Client: Which surface does my minibinder cover on cytidylyl-2-hydroxypropylphosphonate hydrolase from Streptomyces fradiae?

Target: MTEAASEGTESFAFGAVVERRDELDGRPWISYPVRVVADTPELVAVHLSHGTRLTFGDDPFSWGPHPWQLFGDRWQSAGILQLHRPGRGHSVWVLRDADTGAFREWYVNVEAPWRRTPTGFSTLDHEIDLVVPADSRTLRWKDVEKFEERARIGHFSPEEATAIRAEAADVAREIAAGEQWWDTRWSRWEPPAGWNALLQSFETEGS

Starting binder: GEILTIEELKEKIAEEVEEAKEEYEENEDLLAYVAEKEFEFTDEDGETKTVTLVIIVALNEDGDTVILISLVIR

Consultant: Its three strands cover the target's strand around Trp141, the flanking residues, and the helix carrying Arg165, Ala169 and Arg173. Residues numbered above 100 here are the target's; the rest are the binder's. Every structure and effect comes from a model's assessment of a predicted interface, not from measurement.

Client: The first step is K21I/I56V. Lys21, in the binder's helix, has no lasting target contact; Ile56, on strand two, rests against Trp141, Ala169 and Ala172. Is predicted binding worse than at the start?

Consultant: No, it is better, and this becomes the working design, the base for further edits. Val56 keeps those neighbours and adds a backbone hydrogen bond to Trp141, while Ile21 stays off the interface. A smaller side chain may let the strand settle closer, though neither edit is tested alone.

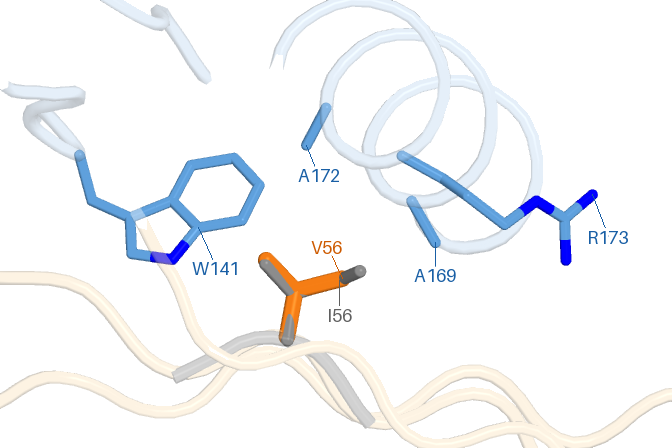
I56V beside target Trp141, Ala169 and Ala172, with the old side chain gray, the new one orange and target residues blue. Each close-up shows one of several predicted models, with close polar atoms joined by dashes; the text goes by what most predictions agree on, which may be fewer bonds.

Client: On strand three, Leu68 touches Trp141, Arg165, Ala168 and Ala169. Does L68I retain, exceed or fall short of the working design's predicted binding?

Consultant: It falls short, so leucine stays. Ile68 picks up Val144 but loses Ala168. Branching nearer the backbone may fit this patch less well.

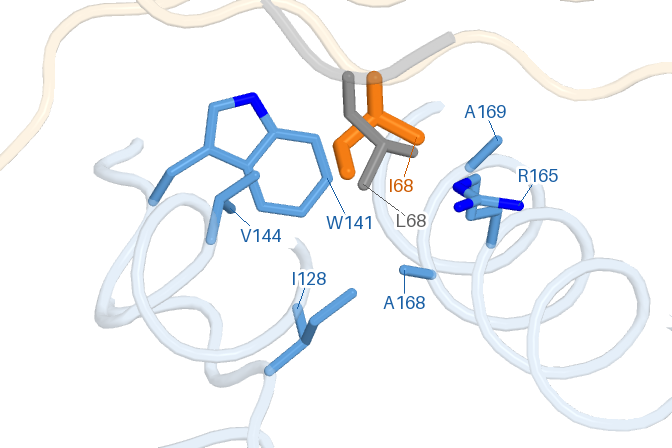
L68I among target Trp141, Val144, Arg165, Ala168 and Ala169.

Client: L31M/A32W alters a loop where Leu31 meets Arg137, Thr138 and Leu139, and Ala32 grazes Ala176. Is it an improvement or a regression?

Consultant: Neither; it is predicted to perform on par and is not kept. Met31 holds only Thr138, while Trp32 reaches all four residues, so gain may offset loss.

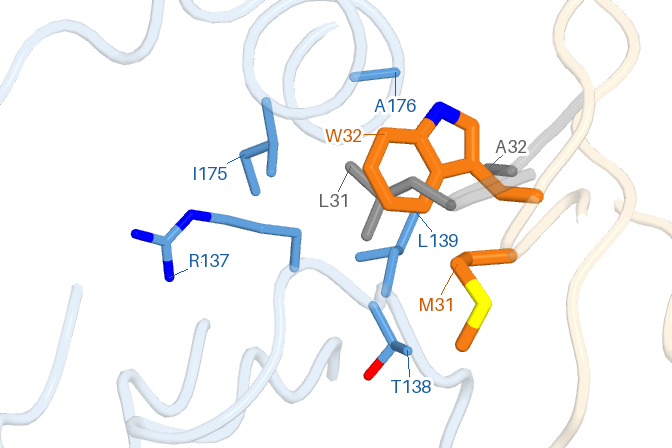
L31M/A32W near target Arg137, Thr138, Leu139 and Ala176.

Client: Val34, on strand one, leans on Arg173. Is V34E worse at binding?

Consultant: Yes, it is predicted to be worse, although Glu34 keeps the contact and forms a salt bridge with Arg173. The pairing may not repay the cost of stripping water from a carboxylate. Valine stays.

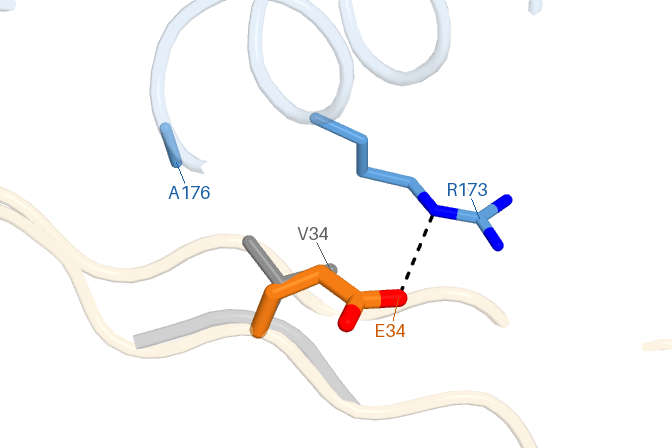
V34E with target Arg173 and Ala176.

Client: A58V/L59Y changes strand two, where Ala58 touches Leu139 and Leu59 hydrogen-bonds to Trp141, backbone to backbone. Does it retain, exceed or fall short?

Consultant: Predicted binding falls far short, and both edits are dropped. The binder has no reliable placement. Valine might crowd the strand pairing, but the two effects cannot be separated.

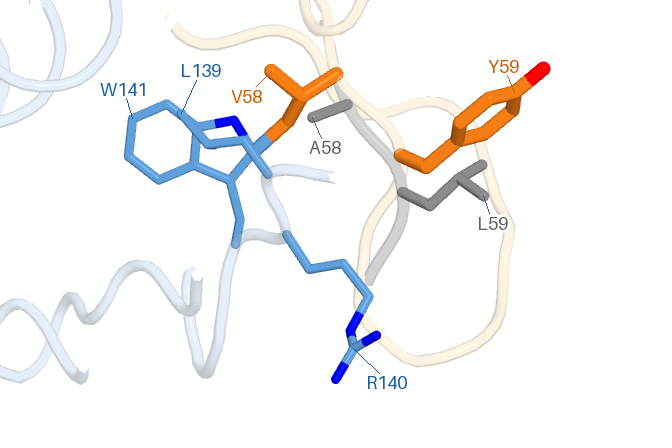
A58V/L59Y by target Leu139, Arg140 and Trp141.

Client: A58G/V66Q replaces that alanine against Leu139, and Val66, which meets Trp141 and Val144 from strand three. Improvement or regression?

Consultant: A slight predicted improvement, and both edits join the working design. Gly58 only brushes Leu139 and Trp141, and Gln66 keeps Trp141. Leu59 gains Thr138 and a backbone hydrogen bond with Leu139, while Leu68 reaches Ile128. Losing the methyl may allow closer strand pairing, though either edit could be responsible.

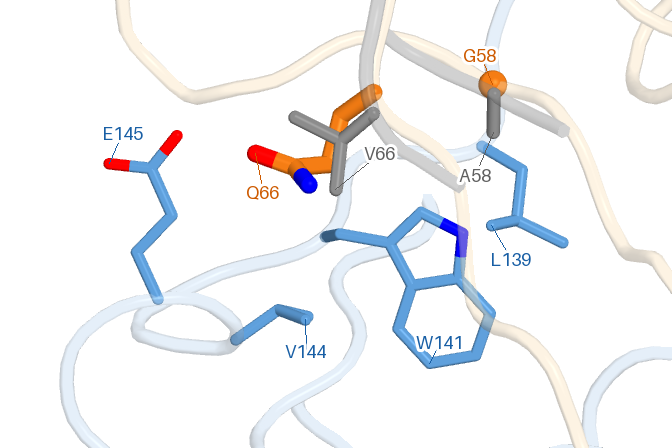
A58G/V66Q with target Leu139, Trp141 and Val144.

Client: A32I/E61G alters two loops. Ala32 now rests on Leu139, and Glu61 lies against Lys142, near the similarly charged Asp143. Is binding worse?

Consultant: Yes, far worse in the prediction, so neither is kept. No dependable arrangement emerges to explain it. Isoleucine's branching may strain one loop, or glycine may loosen the other.

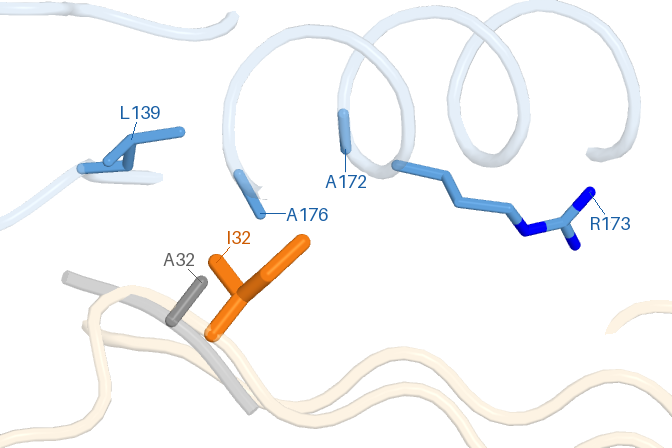
A32I near target Leu139, Ala172 and Ala176.

Client: Ile67, on strand three, skims Trp141 and Val144. Does I67P retain, exceed or fall short of the working design's binding?

Consultant: It is predicted to exceed it and is carried forward. Pro67 merely grazes Trp141, so contacts do not explain the gain. Proline usually disrupts strands, but here it might fix a useful bend.

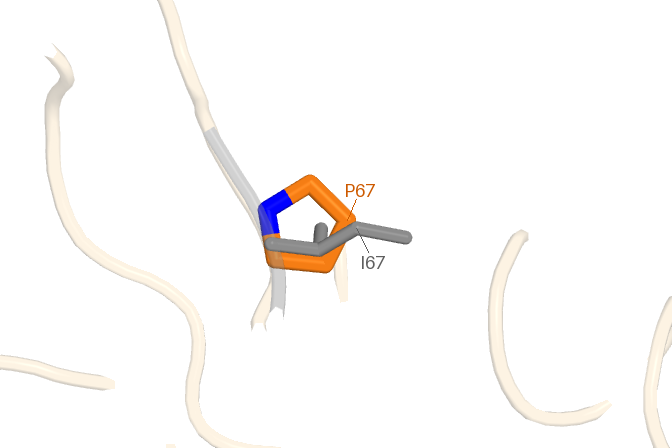
I67P, with no target residue close enough to draw.

Client: Further along, Ile69 has marginal contact with Arg165. Is I69V an improvement or a regression?

Consultant: Neither; modelled binding is on par, and isoleucine stays. Val69 brushes Arg165 just as lightly, suggesting the lost methyl matters little.

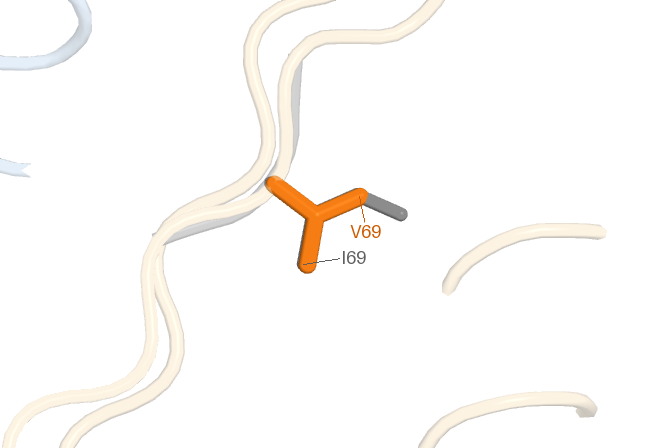
I69V, without any target residue in drawing range.

Client: Asp64, on the same strand, has no regular target partner. Is D64E worse?

Consultant: No, it is predicted to be equivalent and is set aside. Glu64 also finds no partner, probably just repositioning the same charge.

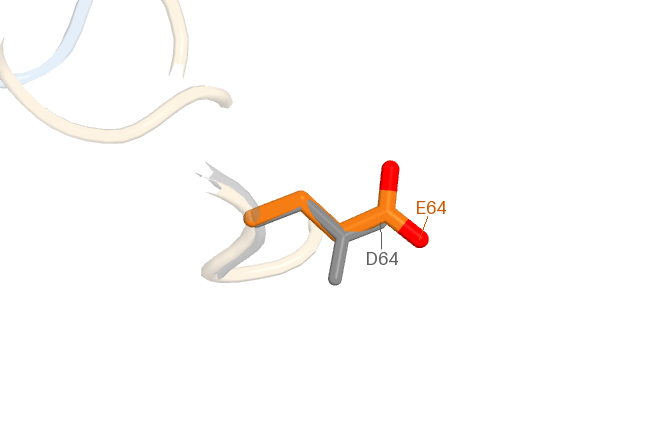
D64E, with no target residue near enough to show.

Client: V56F/P67I replaces the valine against Trp141, Ala169 and Ala172, and the proline grazing Trp141. Does it match, exceed or fall short?

Consultant: It falls far short in predicted binding and is discarded. The binder's position becomes uncertain. Ile67 is compatible with the earlier complexes, so the likelier cause is a phenyl ring too large for the space at 56.

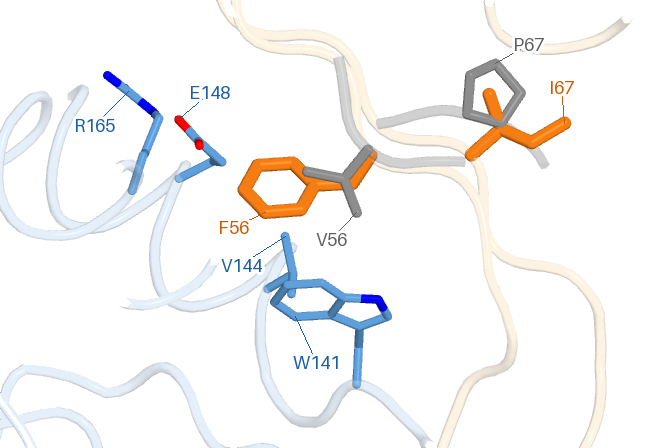
V56F/P67I, with the old binder laid onto the new pose, near target Trp141, Val144, Glu148 and Arg165.

Client: E61Q neutralizes the loop residue beside Lys142 and Asp143. Improvement or regression?

Consultant: Neither, by prediction, so Glu61 remains. Gln61 keeps Lys142 and hydrogen-bonds to Trp141's backbone. The nearby like charge apparently costs little.

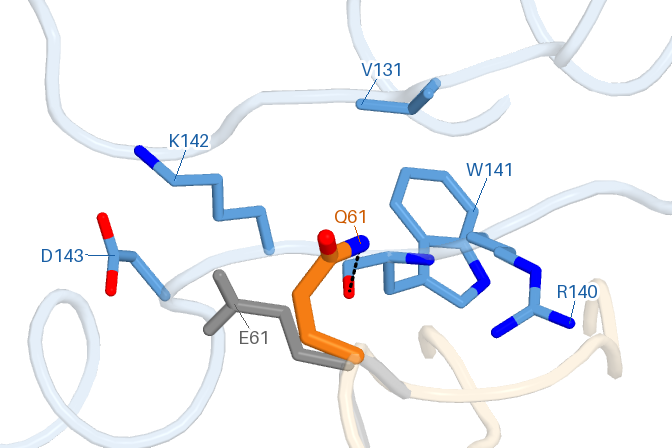
E61Q beside target Trp141, Lys142 and Asp143.

Client: A32I/E61D again changes the alanine on Leu139 and the glutamate on Lys142. Is it worse?

Consultant: Yes, predicted binding is far worse, and the pair is dropped. Yet Ile32 touches Leu139, Ala172 and Ala176, and Asp61 forms salt bridges with Arg140 and Lys142. Leu31 loses Thr138 and Ile175, suggesting a displaced loop. Both A32I variants fare badly, but both also change 61. Size alone seems unlikely to explain it, since Trp32 is tolerated alongside Met31.

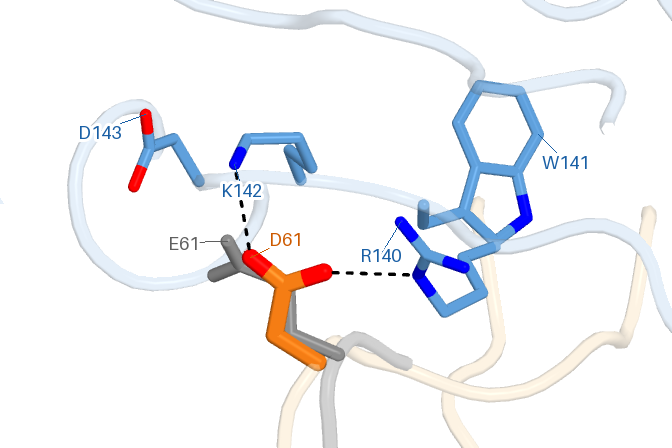
E61D with target Arg140, Lys142 and Asp143.

Client: Next is L59F/L68F. Leu59 touches Thr138 and Arg140 and pairs with the backbone of Leu139 and Trp141; Leu68 covers Trp141, Val144, Ala168 and Ala169. Does it retain, exceed or fall short?

Consultant: It retains the predicted binding, and the leucines stay. Phe59 preserves the backbone bonds. Phe68 adds Ile128 and Arg165, but Val56 loses Ala169, so broader packing in one place may cost some nearby.

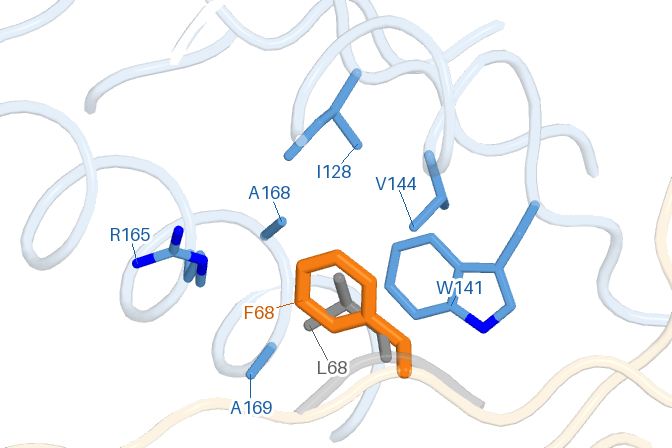
L68F among target Ile128, Trp141, Val144 and Arg165.

Client: E28G/L68V shortens that same Leu68 and changes a loop glutamate with no stable contact. Improvement or regression?

Consultant: A slight predicted regression, so it is not adopted. Gly28 remains unengaged; Val68 touches Ile128, Trp141 and Val144 but misses both alanines. Together with L68I, this suggests that reaching Ala168 helps, although glycine may contribute to the loss.

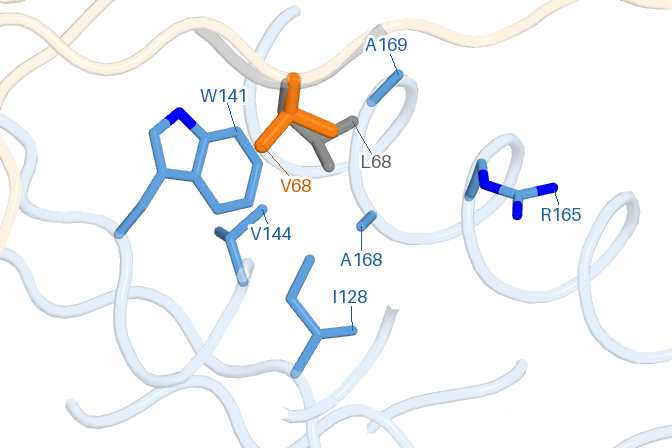
L68V with target Ile128, Trp141, Val144, Ala168 and Ala169.

Client: Loop residue Leu30 just reaches Arg137. Is L30Y worse?

Consultant: No, computed binding is equivalent, and leucine stays. Tyr30 also only skims Arg137, so the position seems peripheral.

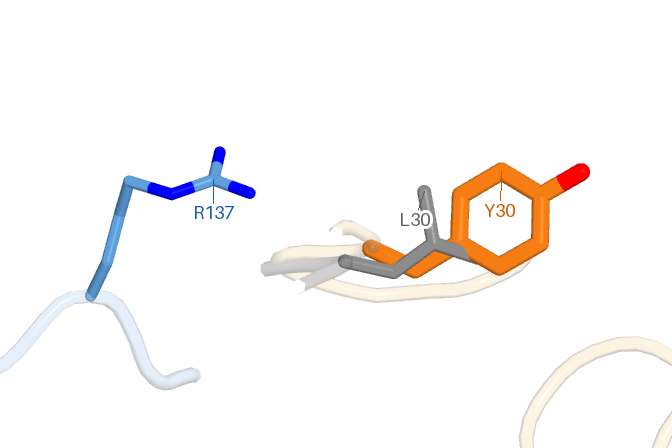
L30Y near target Arg137.

Client: V56L/V72E changes the valine on Trp141, Ala169 and Ala172, and a strand-three valine lightly touching Thr162 and Ala166. Does it retain, exceed or fall short?

Consultant: It is predicted to fall far short and is rejected. There is no trustworthy complex to inspect. Leucine may fit poorly at 56, or the new charge at 72 may be unfavorable.

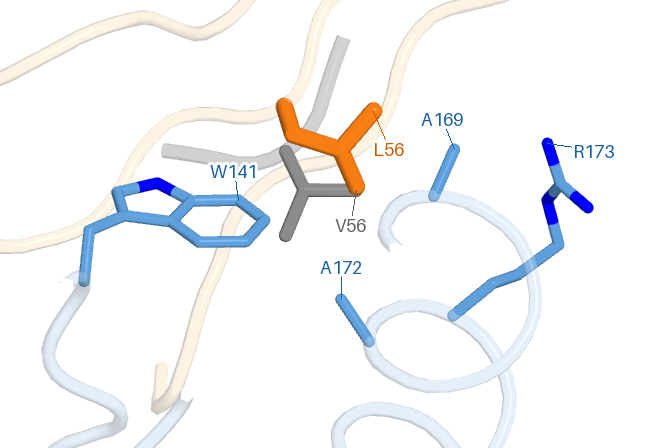
V56L beside target Trp141, Ala169 and Ala172.

Client: V56I/L59E restores isoleucine at that site and replaces the leucine against Thr138 and Arg140. Improvement or regression?

Consultant: Neither; expected binding is on par, leaving the working design unchanged. Ile56 keeps valine's contacts, including the hydrogen bond, and adds Arg173. That bond therefore does not require valine. Glu59 loses Arg140 but keeps the backbone pairing, which probably matters more than its side chain.

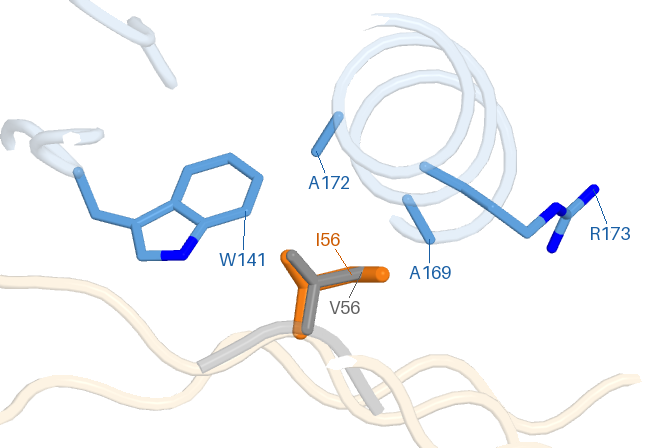
V56I with target Trp141, Ala169, Ala172 and Arg173.

Client: Gln66 lies against Trp141. Is Q66I worse at binding?

Consultant: Yes, it is predicted to be far worse, so glutamine stays. Ile66 touches Trp141 and Glu145, while Leu31 loses Arg137 and Ile175. Isoleucine may shift the binder, but since valine is tolerated here earlier, the size of the loss is not well explained.

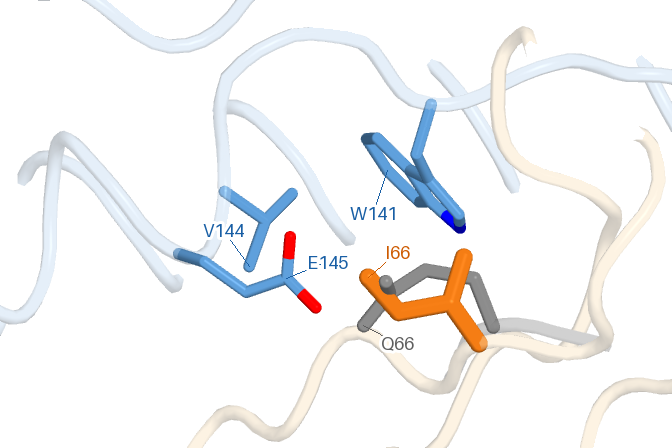
Q66I near target Trp141, Val144 and Glu145.

Client: Which design comes out best overall?

Consultant: The one carrying K21I/I56V/A58G/V66Q/I67P. It is predicted to bind far better than the start, with a confidently modelled interface.

Its sequence: GEILTIEELKEKIAEEVEEAIEEYEENEDLLAYVAEKEFEFTDEDGETKTVTLVIVVGLNEDGDTQPLISLVIR

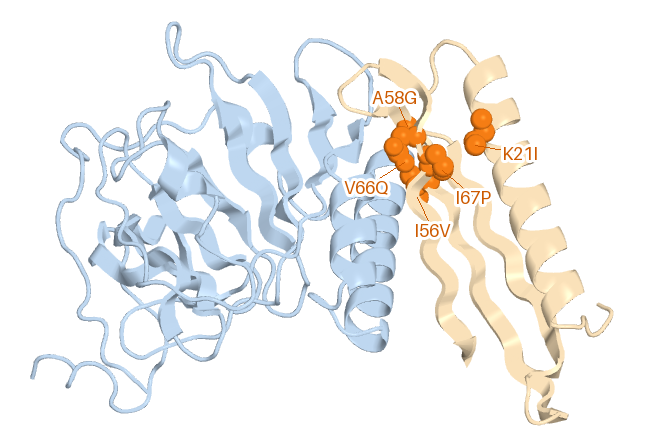
The whole final complex, with the target pale blue, the binder pale orange and side chains that differ from the start as orange spheres.

Client: What does this target want from a binder?

Consultant: The predictions favor backbone pairing between binder position 59 and target Leu139 and Trp141, beside well-fitted hydrophobic side chains. That means valine or isoleucine at 56, against Trp141, Ala169 and Ala172, and leucine or perhaps phenylalanine at 68, spanning Trp141, Val144 and Ala168. Around them, Leu31 covers the target's loop from Arg137 to Leu139, Val34 and Glu36 meet Arg173 with packing and a salt bridge, Val54 touches Ala169, and Ser70 touches Arg165. Gly58 with Gln66 is slightly favored, and Pro67 helps despite little contact.

They disfavor glutamate at 34 and isoleucine at 66 or 68. On the less certain evidence of paired edits, they also discourage leucine or phenylalanine at 56, valine at 58 or 68, and isoleucine at 32. Shape appears to count for more here than added salt bridges.